The starting design was a 115-residue nanobody (VHH) directed at a zinc finger CHC2-type domain-containing protein from Acidovorax carolinensis. Every structure and binding effect described here was computed, and none was measured.

Target sequence: MAFDRNQLPHPEDYYRDCGLRLEGQGKWRKTCCSFCDYHTMRINVKTGAYVCTDCDASGESILDHHMELTGADEVQAAKGLGAWWHAPGASSARLEVRHGL

Starting nanobody sequence: QVQLQESGGGLVQAGGSLRLSCAVSGIDRPFNFMYWYRQAPGKQRELVAIIFLSGKANYADSAKGRFTISRDNTKNTVYLQMDNLKPEDTAVYYCNAILRRTPYWGQGTQVTVSS

Folding the sequences together gives this model.
């Protein structure tokens, strides 16, 4: 069984749990950058994508954010977010989540 | 200089409890989260628990129901309460925090659980 995206927190909750104050409305919000401390990071509260216009930190998900911030690999980052990596065969199972369940 | 120092490890019999502390100094703002990791001899370092700035926590399956992570922001300290300890919990426990992409690690504290 592969990494279960359904166990990841909602992106908005994740960023707020990290202590970020999300400013603005709509799906893209402004906040302090987790990496450089300038108020130049934008995050997508639907997808978890982030980009900092000052230090160029960027990613497409909260998993990417957590990996970049911590240096953890995908398995350890997923565990930290409350999701986990499953036994070998995970890449095909990602496309077919819970295949064989 | 940001420094992390673990304490509270030691020898305990199975079924016992220990409370680890990770004191943070040299910081003028809270960090987003703190991990507890552990490493047993001959094994890779593994995640035990994480606590976020909000106080939300997640646990490895091996720790769920037995360990509780908490933080005291007035003391800049994070704790790991370990109950119902098992010999498999024997390891060096490390705290880890990230500030501005820089990882900070403590030196580790040994936990030994005898049967």
């Amino acid at each position: 069984m592969a990494f279960d995206r359904n166990q990841l927190p909602h992106p908005e909750d994740y960023y707020r749990d990290c202590g970020l104050r999300l400013e603005g409305q709509g799906k893209w919000r402004k906040t302090c950058c987790s990496f450089c401390d300038y108020h130049t990071m934008r995050i997508n509260v639907k997808t978890g994508a982030y980009v900092c216009t000052d230090c160029d930190a960027s990613g497409e998900s909260i998993l990417d954010h957590h990996m970049e911030l911590t240096g953890a690999d995908e398995v350890q980052a997923a565990k930290g977010l409350g999701a986990w990596w499953h036994a070998p065969g995970a890449s095909s199972a990602r496309l077919e989540v819970r295949h064989g369940l | 200089q940001v420094q992390l120092q673990e304490s509270g490890g030691g020898l305990v019999q199975a079924g016992g409890s220990l409370r680890l502390s990770c004191a943070v100094s040299g910081i003028d703002r809270p960090f987003n989260f703190m991990y507890w990791y552990r490493q047993a001899p001959g094994k890779q370092r593994e995640l035990v628990a994480i606590i976020f700035l909000s106080g939300k926590a997640n646990y490895a399956d091996s720790a769920k129901g037995r360990f509780t992570i908490s933080r005291d922001n007035t003391k800049n300290t994070v704790y790991l309460q370990m109950d119902n300890l098992k010999p498999e919990d024997t390891a060096v426990y490390y705290c880890n925090a990230i500030l501005r992409r820089t990882p900070y690690w403590g030196q580790g504290t040994q936990v030994t659980v005898s049967s």

Residues are numbered sequentially along each chain, not by an antibody scheme. The nanobody sat on a largely helical surface. In CDR1, Asn32 met target Cys18, Phe33 lay against target His66, Leu69 and Thr70, and Tyr35 hydrogen-bonded to His66. CDR2 gathered around target Asp17 and reached Gly80, while framework Leu47 rested on target Lys79. In CDR3, Ile98 touched target Thr70. Salt bridges joined binder Arg29 and Arg100 to target Asp37, Lys56 to target Asp17, and Arg101 to target Glu68.

For binding to the target, Y35G was predicted to be detrimental. Binder Tyr35 had hydrogen-bonded to target His66 and packed against both it and Thr70. Glycine has no side chain to do either, and the variant could not be placed reliably on the target. The starting design remained the running best.

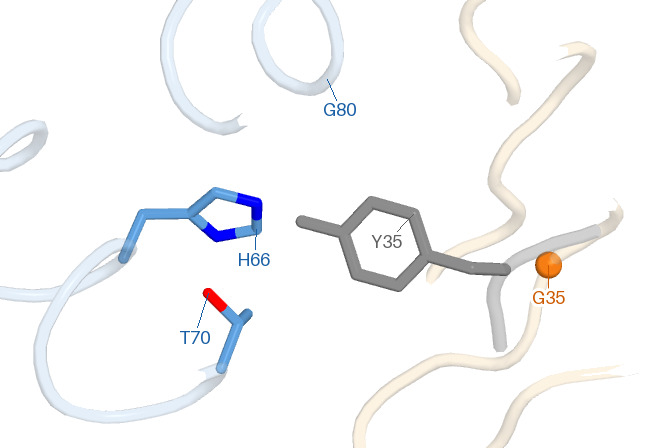
Y35G beside target His66, Thr70 and Gly80, with the old side chain in gray, the new in orange and target residues in blue. Only one of the repeated predictions is pictured each time, with dashes for its possible hydrogen bonds; a bond that most other predictions lack is treated as absent in the text.

In silico, the L53F+P103N variant's affinity improved over the running best. In CDR2, Phe53 kept leucine's backbone hydrogen bond to target Asp17 and its packing on Cys18 and Gly19. In CDR3, Pro103 had made no lasting contact, whereas Asn103 hydrogen-bonded to the backbone of target Thr70. Binder Phe33 also gained target Tyr14, and Phe52 lost target Cys18. The new bond was a plausible source of the gain, but neither change was isolated. Both were carried forward.

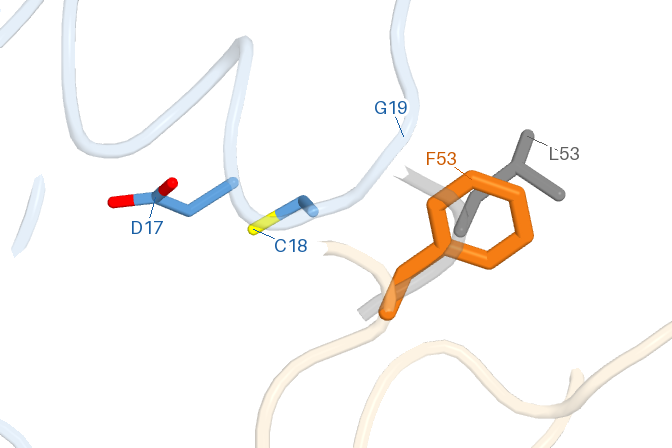
L53F with target Asp17, Cys18 and Gly19.

The F33L+F53L variant was predicted to bind the target far worse, and it had no dependable pose. Binder Phe33 had spanned target Tyr14, Cys18, His66 and Leu69, a patch suited to a broad aromatic ring. Since Leu53 had been compatible with the starting pose, loss of that ring was the likelier cause, although the changes were tested together.

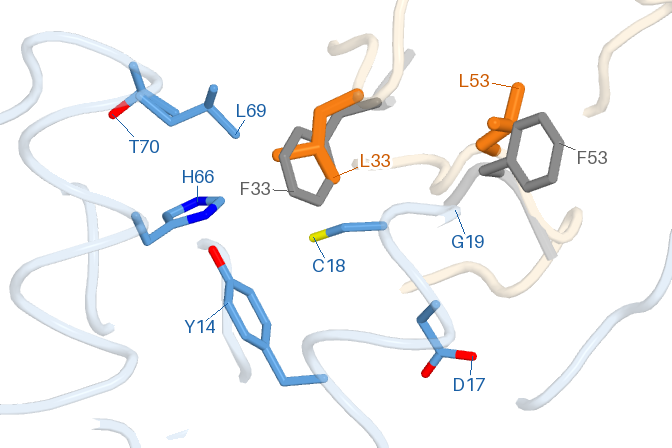
F33L+F53L with target Tyr14, Asp17, Cys18, Gly19, His66, Leu69 and Thr70.

R29K+F33L merited a look because it greatly impaired predicted binding. In CDR1, Lys29 only grazed target Asp37, where arginine had formed a salt bridge, and Leu33 retained only target Leu69. The nanobody shifted, bringing its Asn32 and Phe52 against target Cys18 but breaking the hydrogen bonds from its Tyr35 and Asn103. Both changes preserved chemical class, so shape and reach probably mattered, though their shares could not be separated.

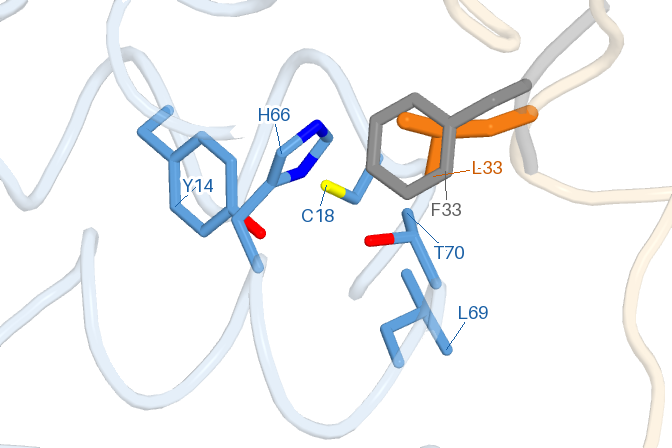
F33L with target Tyr14, Cys18, His66, Leu69 and Thr70.

When edited by N32M, the binder was expected to bind the target more strongly. In the running best, Asn32 of CDR1 had hydrogen-bonded to the backbone of target Cys18 and touched Leu69. Methionine gave up these contacts and packed on target Cys18, Leu20 and Ser34. Binder Phe52 regained target Cys18, while Phe33 lost target Tyr14. A flexible, nonpolar chain apparently suited this partly hydrophobic spot better than a short amide. N32M joined the running best.

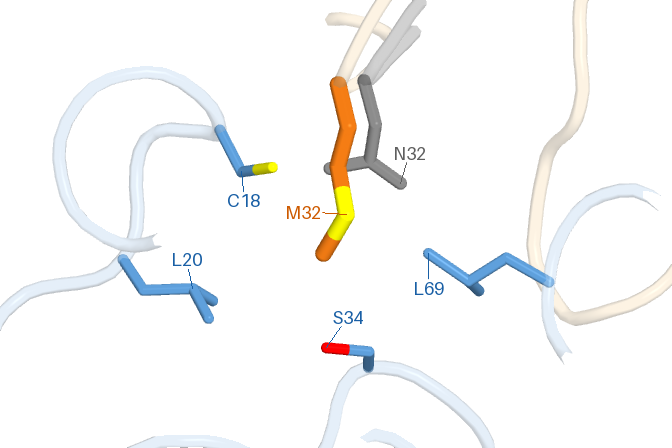
N32M with target Cys18, Leu20, Ser34 and Leu69.

As far as predicted binding went, F53D was neutral, and it was not adopted. Like phenylalanine, binder Asp53 made the backbone hydrogen bond to target Asp17 and lay against Cys18 and Gly19. A main-chain bond needs no particular side chain, which may explain why such different residues fared alike.

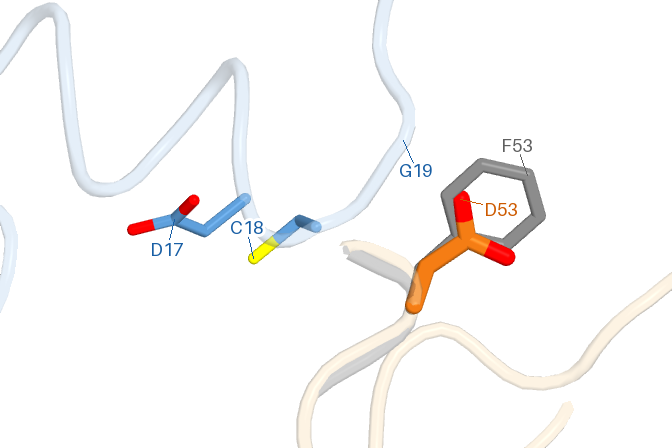
F53D with target Asp17, Cys18 and Gly19.

For binding to the target, I98S was computed to be beneficial. This CDR3 position packed on target Thr70 both before and after, so the contacts alone did not explain the gain. A small, polar serine may have fitted beside the threonine more easily than a bulky, branched isoleucine. The running best now carried L53F+P103N+N32M+I98S.

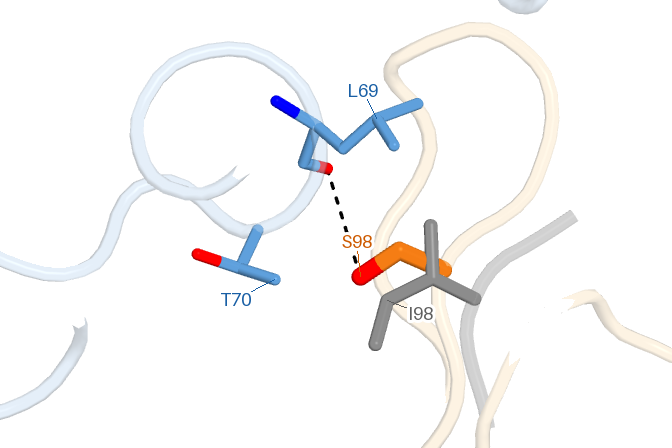
I98S with target Leu69 and Thr70.

In silico, the Y35R+I50P variant's affinity was on par with the running best. Binder Tyr35 had been bonded to target His66 and by now packed on Gly80, whereas Arg35 only brushed target Thr70. In CDR2, Pro50 kept isoleucine's contact with Gly80. The pose moved: binder Phe33 traded target Cys18 and Leu69 for Gly80, Met32 reached Leu69, and Arg100 switched its salt bridge from target Asp37 to Glu68. These new contacts may have offset the losses. Neither change was kept.

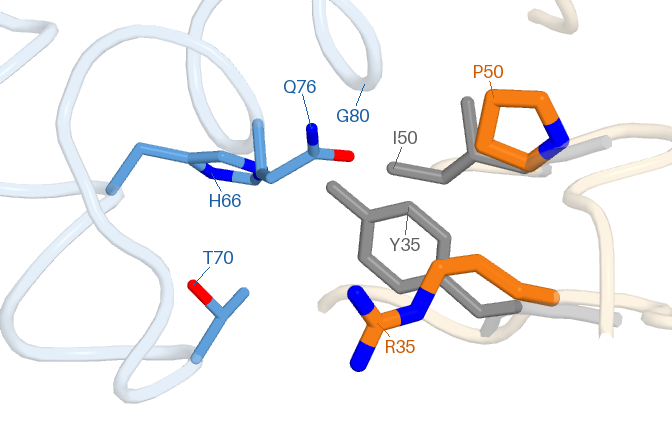
Y35R+I50P with target His66, Thr70, Gln76 and Gly80.

The F53D variant, now built on the design containing Ser98, was predicted to bind the target about as well as the running best. The backbone bond to target Asp17 and the packing on Cys18 and Gly19 again survived, supporting a minor role for this side chain. Binder Phe53 stayed in place.

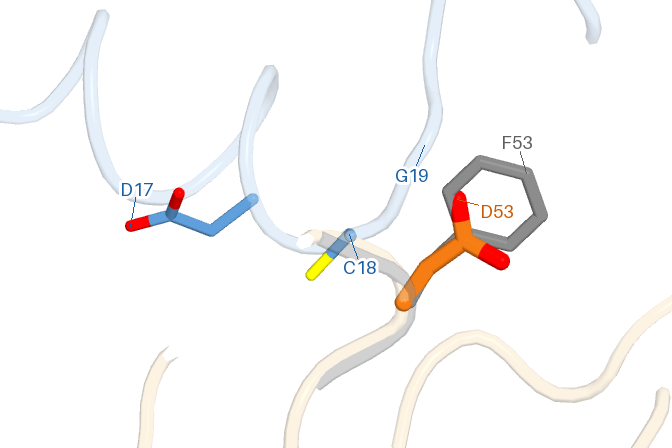
F53D with target Asp17, Cys18 and Gly19.

S54T merited a look because it left predicted binding about where it was. In CDR2, Ser54 had packed on target Asp17 and hydrogen-bonded to it, including backbone to backbone. Threonine preserved the hydroxyl and all of these interactions, and its extra methyl group found no new partner. Serine was retained.

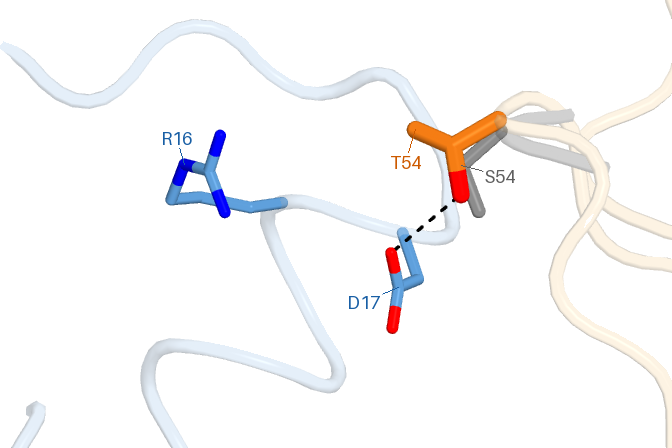
S54T with target Arg16 and Asp17.

When edited by Y35Q, the binder was expected to bind the target less strongly. Glutamine can form hydrogen bonds, but Gln35 scarcely reached target His66 and lost tyrosine's packing on Gly80. Binder Leu47 gained a backbone hydrogen bond to target Gln76, and Asn103 packed on target Thr70, without making up the difference. The rigid ring probably both filled space and held the hydroxyl where His66 could use it.

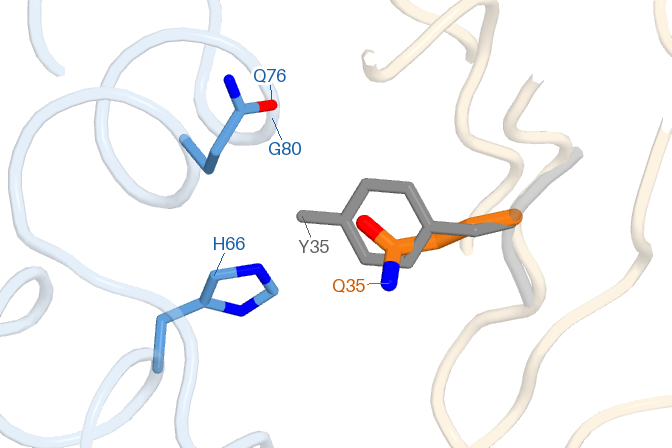
Y35Q with target His66, Gln76 and Gly80.

As far as predicted binding went, F33I was detrimental. Binder Ile33 still packed on target Cys18, His66 and Leu69 but no longer on Thr70, and nearby binder Tyr35 lost target Gly80. Hydrophobicity alone seemed insufficient here, as the branched chain covered less of the patch than the flat ring had.

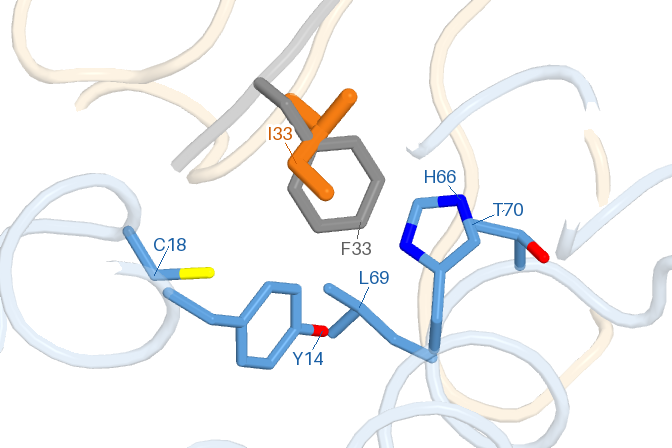
F33I with target Tyr14, Cys18, His66, Leu69 and Thr70.

For binding to the target, S98G was predicted to be detrimental. Binder Ser98 had rested on target Thr70, while glycine lost that contact and made only a glancing one with Leu69. The earlier gain from shrinking this residue therefore had a limit. Removing the side chain probably left a gap and may have loosened CDR3.

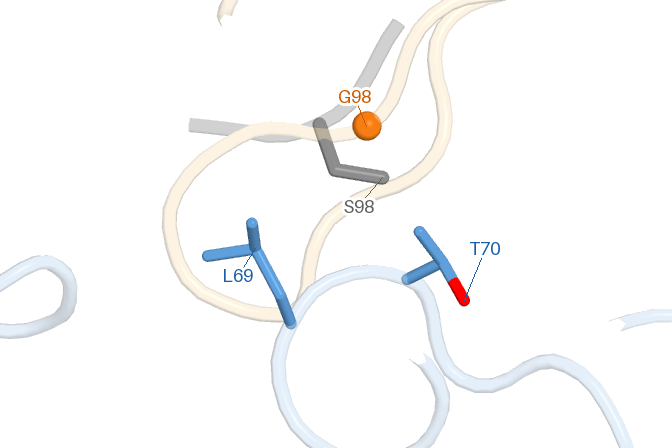
S98G with target Leu69 and Thr70.

In silico, the Y35W+S98K variant's affinity declined sharply relative to the running best. Binder Trp35 packed on target Thr70, giving up the His66 hydrogen bond and the Gly80 contact, and Lys98 lay against the same threonine. Binder Phe33 gained target Tyr14, but Leu47 left target Lys79 and Asn103 lost its bond to the Thr70 backbone. The enlarged side chains may have crowded this area, though neither could be blamed individually.

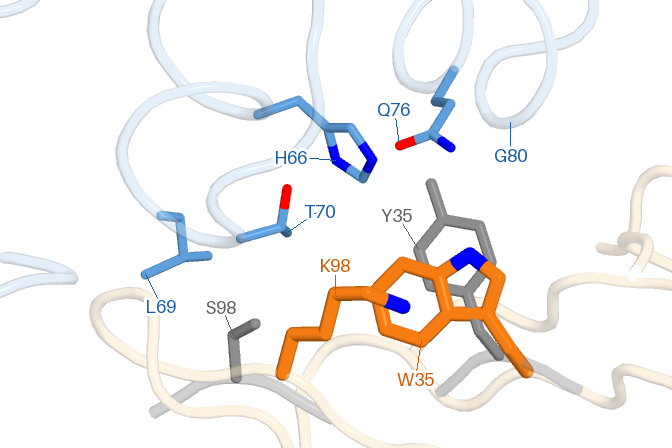
Y35W+S98K with target His66, Leu69, Thr70, Gln76 and Gly80.

The M32Y+S98I variant was predicted to bind the target far worse. Binder Tyr32 kept methionine's contact with target Ser34 but exchanged Cys18 for Leu69. Ile98 touched Leu69 as well as Thr70, and binder Tyr35 lost target Gly80. Restoring isoleucine reversed an earlier gain and probably accounted for part of the decline, leaving the effect of Tyr32 uncertain.

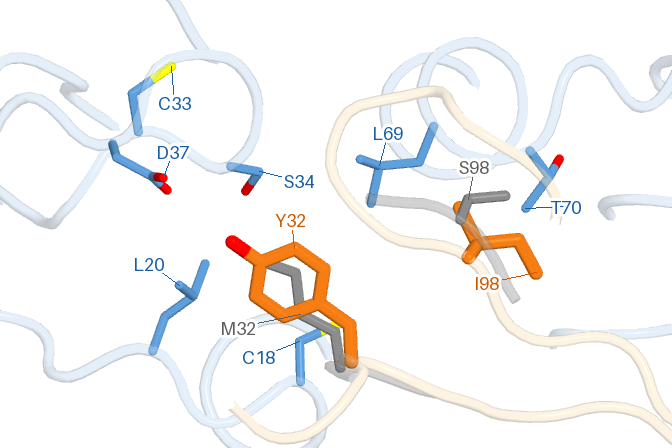
M32Y+S98I with target Cys18, Leu20, Cys33, Ser34, Asp37, Leu69 and Thr70.

S98L merited a look because it severely impaired predicted binding. Binder Leu98 added target Leu69 to serine's contact with Thr70, while binder Tyr35 moved from target Gly80 to Thr70. Extra hydrophobic contact was thus no guarantee of a better design. Together with the isoleucine results, this suggested that bulk at position 98 disturbed the seating of neighboring residues.

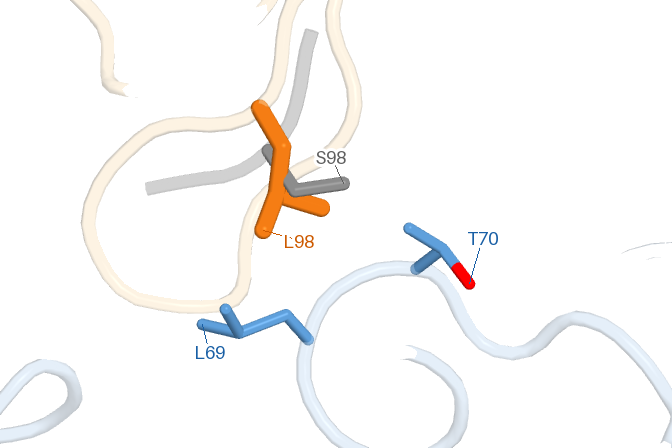
S98L with target Leu69 and Thr70.

When edited by F33P+F53L, the binder was expected to bind the target much less strongly. Binder Pro33 held target His66 and Leu69 but lost Cys18 and Thr70, whereas Leu53 reproduced the contacts of Phe53. Binder Met32 gained target Leu69 and Phe52 gained His66, while Tyr35 slid from Gly80 to Thr70 and Ser98 lost Thr70. The tolerance seen at position 53 pointed to proline, with its small ring and constrained backbone, as the likelier cause, though it was not tested alone.

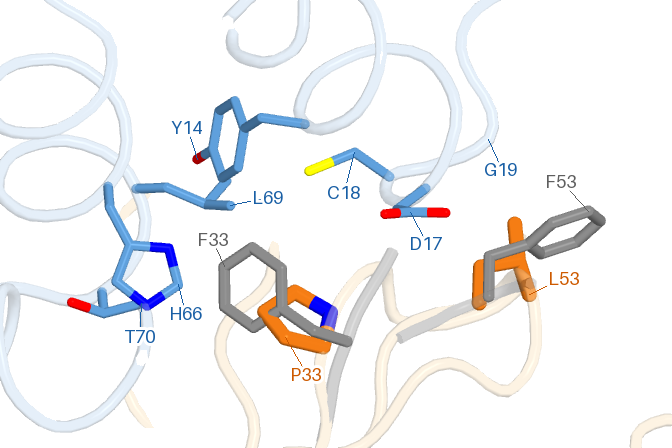
F33P+F53L with target Tyr14, Asp17, Cys18, Gly19, His66, Leu69 and Thr70.

As far as predicted binding went, Y35Q+N58Y was detrimental. Binder Gln35 made only marginal contact with target His66 and Thr70. In CDR2, Tyr58 kept asparagine's packing on target Gly82 and added Leu81, but gave up the hydrogen bond to the Gly80 backbone. Binder Phe33 also lost target Cys18. Y35Q had already been unfavorable alone, so the result showed mainly that N58Y did not rescue it.

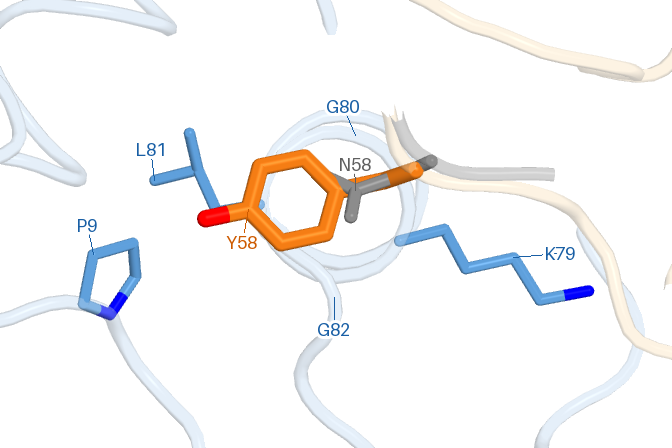
N58Y with target Pro9, Lys79, Gly80, Leu81 and Gly82.

The best design overall was N32M+L53F+I98S+P103N. It was predicted to bind far better than the starting nanobody, and its interface was modelled with confidence.

Final nanobody sequence: QVQLQESGGGLVQAGGSLRLSCAVSGIDRPFMFMYWYRQAPGKQRELVAIIFFSGKANYADSAKGRFTISRDNTKNTVYLQMDNLKPEDTAVYYCNASLRRTNYWGQGTQVTVSS

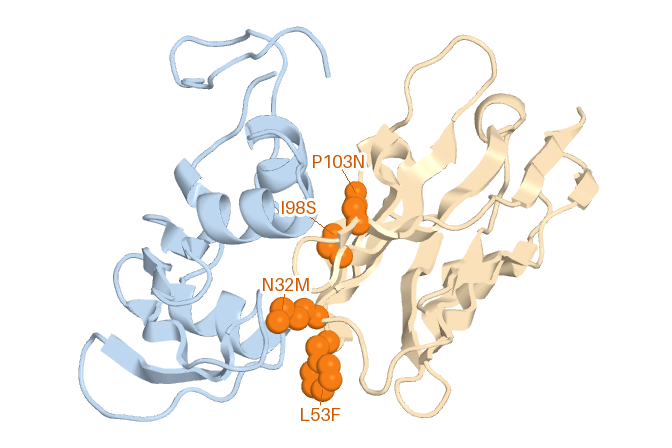
The final complex, with the target in pale blue, the binder in pale orange and the side chains that differ from the start as orange spheres.

The predictions favored a binder that covered the target's helical patch of Cys18, His66, Leu69 and Thr70 with phenylalanine at position 33, and every variant that replaced this ring fared worse. Beside it, they favored tyrosine at position 35, bonded to target His66 and resting on Gly80. Only arginine, accompanied by I50P and a shifted pose, held level there. Position 32 did best with flexible, nonpolar methionine against target Cys18 and Ser34. Position 98 called for a small side chain against target Thr70, with serine preferred to both glycine and the larger aliphatic residues.

Around this core, the favored design used CDR2 to hold target Asp17 through backbone hydrogen bonds, tolerating phenylalanine or aspartate at position 53 and serine or threonine at 54. Binder Phe52 packed on target Tyr14, Asp17, Cys18 and Leu81. Asn58 and Asn103 bonded to the target backbone at Gly80 and Thr70, respectively, and Arg29, Arg100 and Arg101 paired with target Asp37 and Glu68, although the individual value of these contacts was not established. The predictions argued chiefly against removing the ring at position 33, placing glycine or glutamine at 35, and either stripping away the side chain or adding bulk at 98.